The target is a DUF4347 domain-containing protein from Spirosoma.

Target sequence: MESVSIHLFDGIDKNFAKLYNLDDGRKVNYMTTYKNLIPFGMPAGDVVRWIKQQIGSNKIHILRIVAHGDSGAFFLGKVYNVDNIYEWWTLRGCFDSAARVELHSCAIASETALHTNMLQPGATIKRGRYSGNTEGNGVKFMRYLASAVNAKVIAPIDDHLVGSNKWSLYSAAMSNSVTVYPNGTIETQALNPMVAD

Starting minibinder: MSKIEKVVESLKEFKNVLAVYLLPAFKDKDDPGGLYSRVFVAYIDADDGEQKLAILKVRVDEENPEAVRALKKRLEKFDE

All structures and binding effects described here come from computation, and none has been measured.

The first variant changes binder lysine 29 to proline and glutamine 51 to methionine, which the model says strengthens the interface. Lys29, in a loop, pairs with target Glu111 but lies near the like charge of Arg129, whereas proline packs against both. On the third strand, Met51 rests on target Ile12 and Phe40, which glutamine only grazes. Relief of repulsion and better hydrophobic contact may both contribute. This variant becomes the reference.

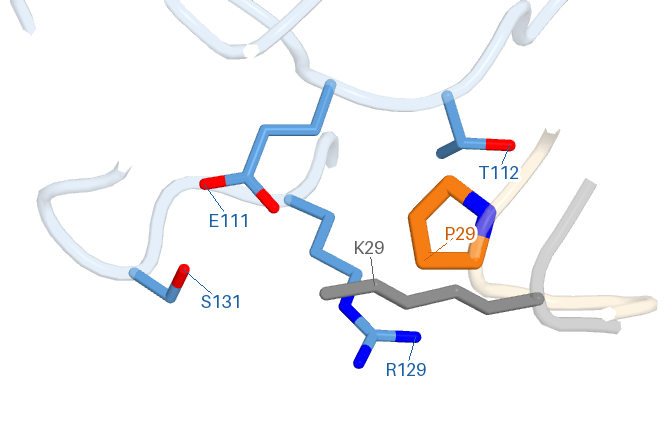
Lysine 29 to proline near target Glu111 and Arg129, with the old side chain gray, the new one orange and target residues blue. The close-ups each come from a single predicted structure, whose polar contacts are dashed; the text follows the consensus of the predictions, so the two can differ.

Relative to the reference, changing glutamate 50 to tryptophan and isoleucine 55 to tyrosine greatly weakens the predicted association. Tryptophan still touches target Lys14 but cannot keep the salt bridge. Tyr55 reaches target Asp70 as well as Met118, while binder Arg38 loses its hydrogen bond to the Ser71 backbone and binder Leu53 leaves Ile12. The added bulk may unsettle these neighbors, and neither substitution is kept.

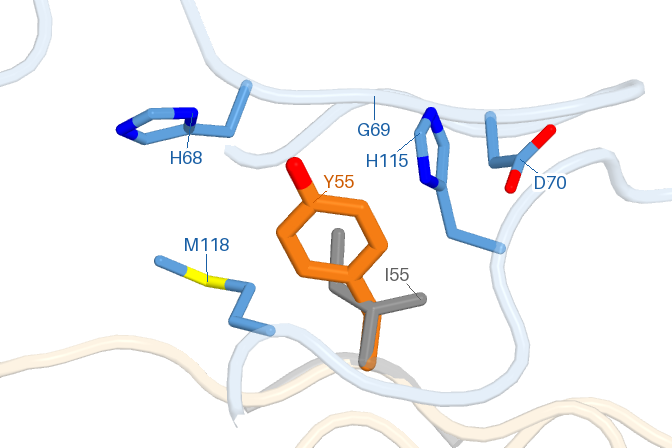
Isoleucine 55 to tyrosine beside target Gly69, Asp70 and Met118.

Modeling suggests that the binder gains affinity on changing phenylalanine 26 to threonine and glutamate 50 to aspartate. Thr26, in a loop, gives up most of the ring's contact with target Asn137, and Asp50 preserves the salt bridge to Lys14. The shorter acid may hold that pair with less flexibility, but the contacts show no obvious gain. Both substitutions enter the reference.

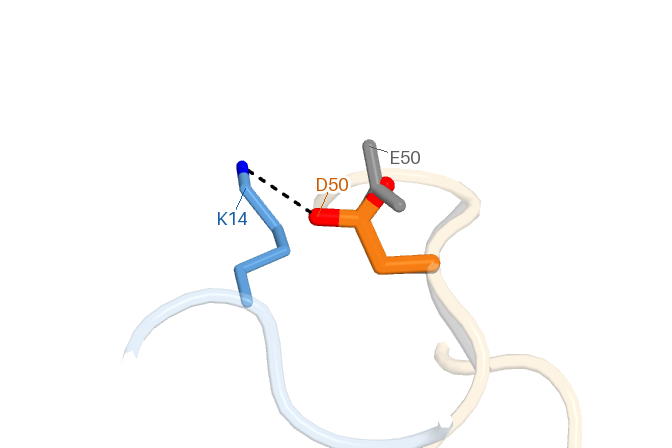
Glutamate 50 to aspartate opposite target Lys14.

A variant changing aspartate 50 to isoleucine and arginine 74 to methionine is predicted to bind less well than the reference. Isoleucine loses both the salt bridge and the packing with target Lys14, although binder Tyr43 gains contact with Met118. Position 74, in the second helix, has no stable target contact before or after, so the missing charge pair is the likelier cause. The reference stands.

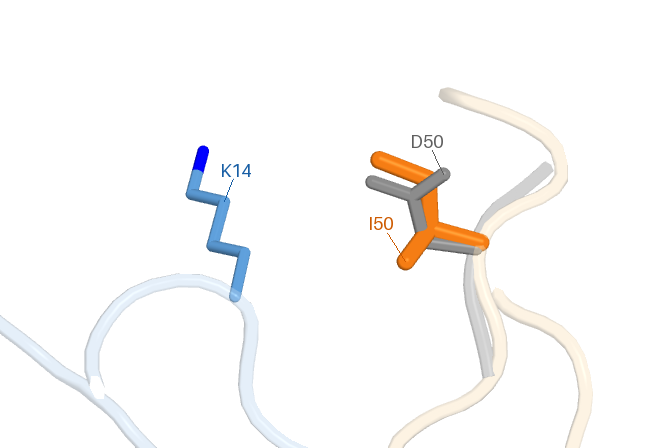
Aspartate 50 to isoleucine opposite target Lys14.

If we change leucine 56 to serine and leucine 71 to tyrosine, the expected result is looser binding. On the third strand, Leu56 skims target Asn117, and serine makes only faint contacts from His115 to Met118. In the second helix, Tyr71 gains packing against target Leu119. The contacts do not explain the decline, though replacing the leucines may disturb the binder's own fold. Both leucines stay.

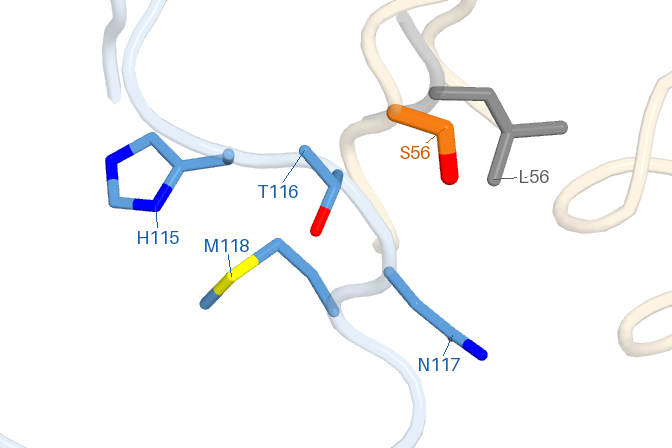
Leucine 56 to serine alongside target His115 to Met118.

The model says that changing tyrosine 21 to glutamate and leucine 23 to serine sharply weakens the interface. Both lie on the first strand, where Tyr21 covers target Phe75, Lys78 and Val79, and Leu23 also meets Val79. Glutamate retains only Val79, adding a hydrogen bond to its backbone, while serine merely brushes Ala73 and Asn81. Polar groups seem a poor replacement for cover over this largely hydrophobic patch, and the variant is dropped.

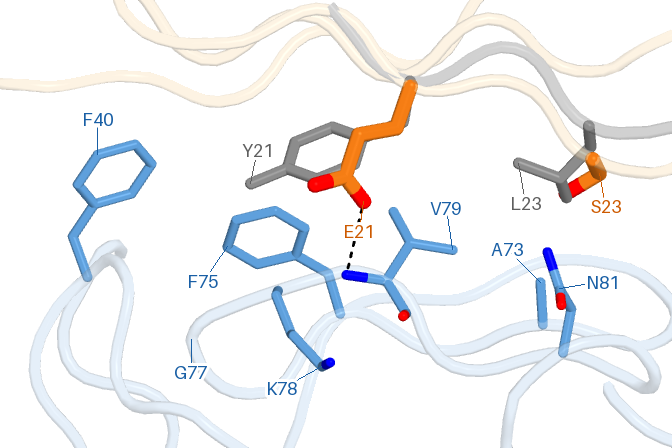
Tyrosine 21 to glutamate and leucine 23 to serine near target Phe75, Lys78 and Val79.

Against the reference, changing phenylalanine 40 to tyrosine and arginine 74 to tyrosine makes the computed association much weaker. Binder Phe40, on the second strand, packs against target Ala73, Phe75 and Val79. Tyrosine loses Ala73, and binder Ile55 loses target Gly69. Since position 74 still makes no lasting contact, a plausible cause is that the added hydroxyl fits this nonpolar site badly. Neither change is retained.

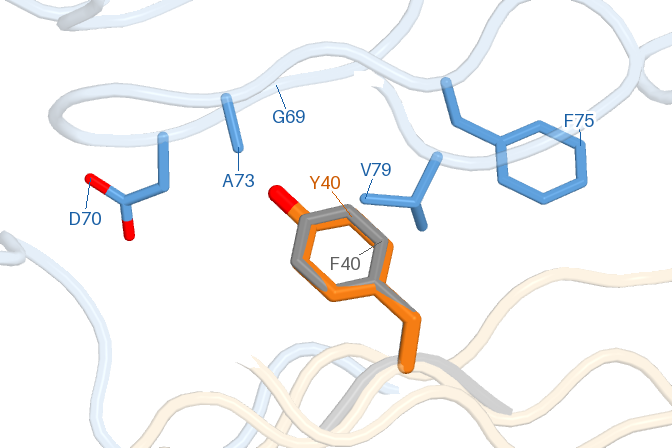
Phenylalanine 40 to tyrosine among target Ala73, Phe75 and Val79.

Modeling suggests a large loss of affinity on changing tyrosine 21 to leucine and aspartate 30 to leucine. These remove the ring lying on target Phe75, Lys78 and Val79 and a loop salt bridge to Arg129. The variant cannot be placed reliably on the target, so its contacts are unknown and either loss could be responsible. The reference is unchanged.

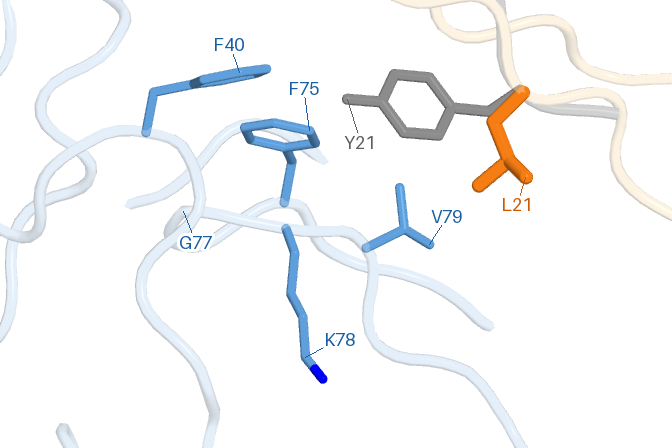
Tyrosine 21 to leucine, drawn with target Phe75, Lys78 and Val79.

The binder with tyrosine 36 changed to arginine and methionine 51 to histidine falls far below the reference in predicted binding. Tyr36, on the second strand, packs on target Ala113 and hydrogen-bonds to its backbone, while arginine finds no stable partner. His51 leaves target Phe40 and scarcely reaches Ile12. The binder shifts, and its Pro29 and Asp30 both lose Arg129, suggesting that one or both original residues help fix its orientation. The variant is set aside.

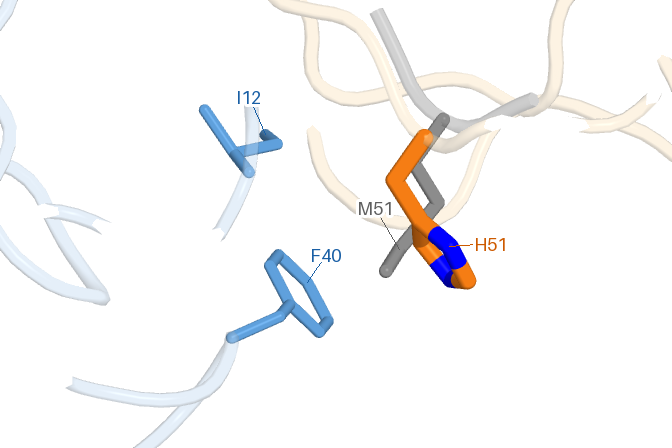
Methionine 51 to histidine near target Ile12 and Phe40.

If we change phenylalanine 40 to tryptophan and methionine 51 to arginine, the model anticipates looser binding. Tryptophan keeps the old contacts and adds target Gly69, Asp70 and Phe74, and binder Lys57 and Ala67 gain contacts nearby. However, Arg51 only grazes the hydrophobic Ile12 and Phe40 of the target, and binder Leu53 and Ile55 lose Ile12 and Gly69, respectively. Crowding by the larger ring or the charge at position 51 may outweigh the gains. The reference is retained.

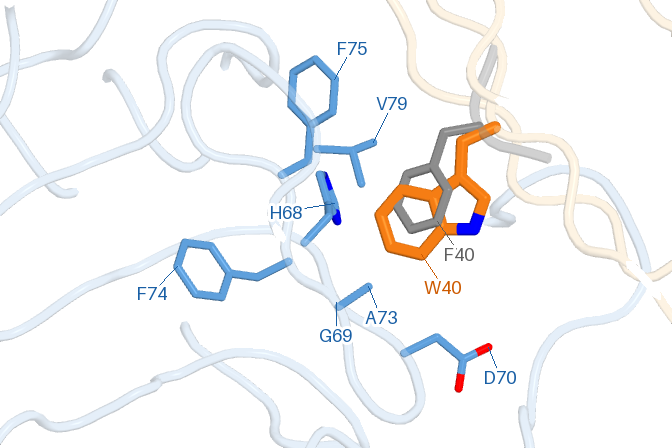
Phenylalanine 40 to tryptophan among target Gly69, Asp70, Ala73, Phe74, Phe75 and Val79.

According to the model, changing leucine 23 to phenylalanine and arginine 38 to asparagine weakens the interface. Phe23 adds target Ala73 to its Val79 contact, but binder Phe40 loses Ala73 and Tyr21 loses Lys78, as though the new ring displaces them. On the second strand, asparagine seems too short to reproduce arginine's hydrogen bond to the target Ser71 backbone or its packing on Ala113. Neither is carried forward.

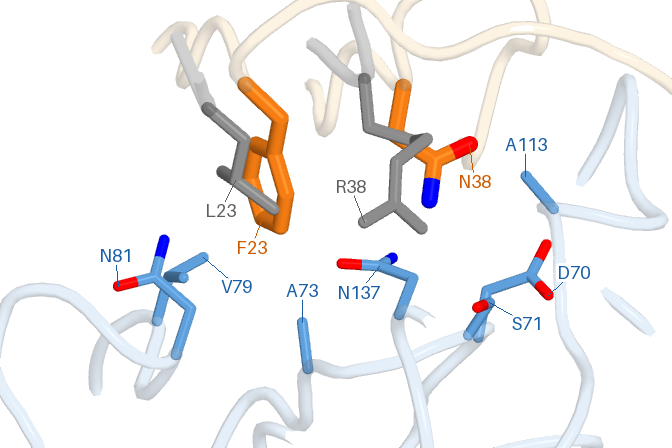
Leucine 23 to phenylalanine and arginine 38 to asparagine near target Ser71, Ala73, Val79 and Ala113.

Compared with the reference, changing aspartate 30 to asparagine and leucine 53 to methionine weakens the modeled association. The salt bridge to target Arg129 becomes a hydrogen bond from a neutral amide. On the third strand, methionine meets the same target Ile12, His68 and Phe75 as leucine. Lost charge attraction is the more apparent explanation, though methionine's flexibility could also cost something. The variant is discarded.

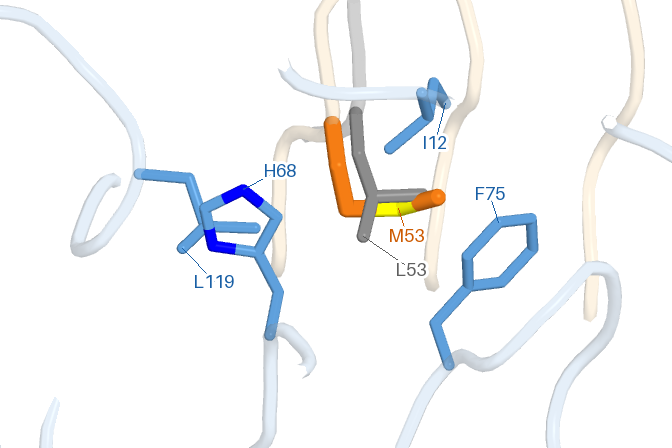
Leucine 53 to methionine against target Ile12, His68 and Phe75.

Modeling indicates that the binder loses much of its affinity on changing isoleucine 55 to tyrosine and arginine 74 to phenylalanine. Tyr55 trades target Gly69 for His115 and a backbone hydrogen bond with Met118, while Phe74 just reaches target Leu119. The binder moves, gaining some contacts along its first strand but losing those of its Leu18 with target Phe40, Pro29 with Arg129 and Phe40 with Ala73. Both Tyr55 variants fare badly, suggesting that the ring is too bulky, although neither isolates it. The reference stays.

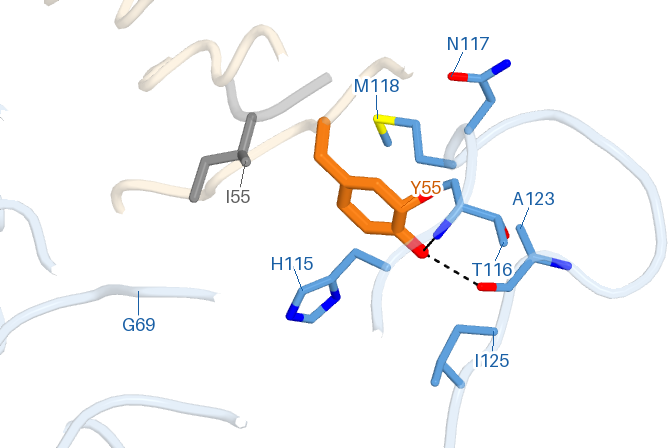
Isoleucine 55 to tyrosine near target Gly69, His115 and Met118.

A variant changing threonine 26 to phenylalanine and arginine 38 to glutamine is predicted to outperform the reference. Phe26 restores packing on target Asn137. Glutamine, longer than asparagine, keeps the hydrogen bond to the Ser71 backbone and the contact with Ala113, so reach appears to matter more here than charge. Position 26 has now changed in both directions in improved variants, leaving its own contribution uncertain. This variant becomes the reference.

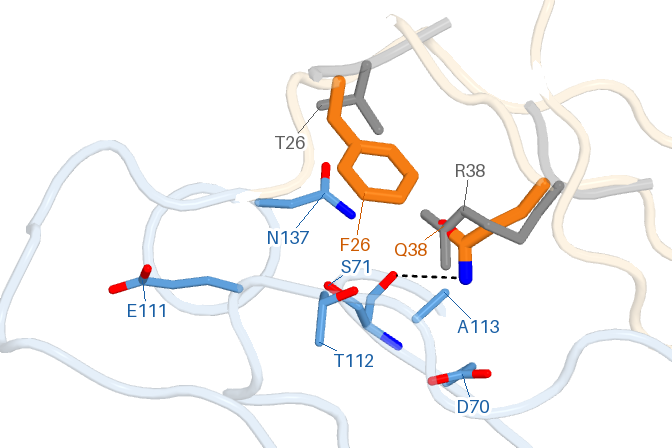
Arginine 38 to glutamine and threonine 26 to phenylalanine near target Ser71, Ala113 and Asn137.

If we change alanine 42 to glycine and alanine 54 to leucine, we can expect looser binding. Glycine removes the methyl group resting on target Phe40 and may make the second strand less stable. On the third strand, Leu54 extends alanine's Met118 contact to Leu119, and binder Pro29 gains a backbone hydrogen bond to Arg129, but these apparently do not compensate. Both alanines remain.

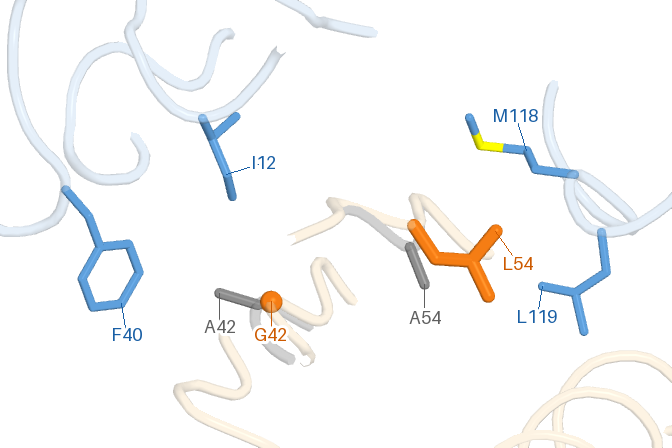
Alanine 54 to leucine and alanine 42 to glycine near target Phe40, Met118 and Leu119.

The best design overall therefore differs from the start by Pro29, Gln38, Asp50 and Met51. It is predicted to bind far better, with a confidently modeled interface.

Final sequence: MSKIEKVVESLKEFKNVLAVYLLPAFKDPDDPGGLYSQVFVAYIDADDGDMKLAILKVRVDEENPEAVRALKKRLEKFDE

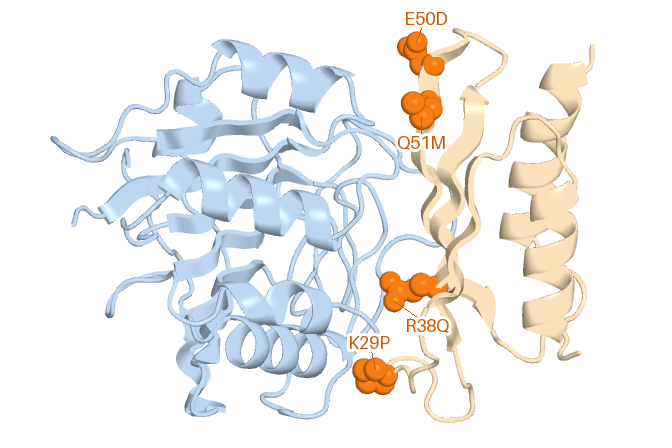
The final complex, with the target pale blue, the binder pale orange and side chains that differ from the start as orange spheres.

The predictions favor a strand surface that closely covers two hydrophobic areas of the target. Binder Tyr21, Leu23 and Phe40 cover the area around Ala73, Phe75 and Val79, while Leu18, Ala19, Ala42 and Met51 gather on target Phe40. Binder Leu53 lies against His68 and Phe75, and a compact Ile55 fits between Gly69 and Leu119.

Around this center, the predictions favor acids at binder positions 30 and 50, facing target Arg129 and Lys14, an uncharged proline at 29, tyrosine at 36, and a side chain at 38 long enough to hydrogen-bond to the Ser71 backbone. They disfavor removing those acids, making the hydrophobic contacts more polar, and enlarging positions 23, 40 or 55, where new contacts come with losses elsewhere. Because every variant pairs two substitutions, each single-position preference remains an inference.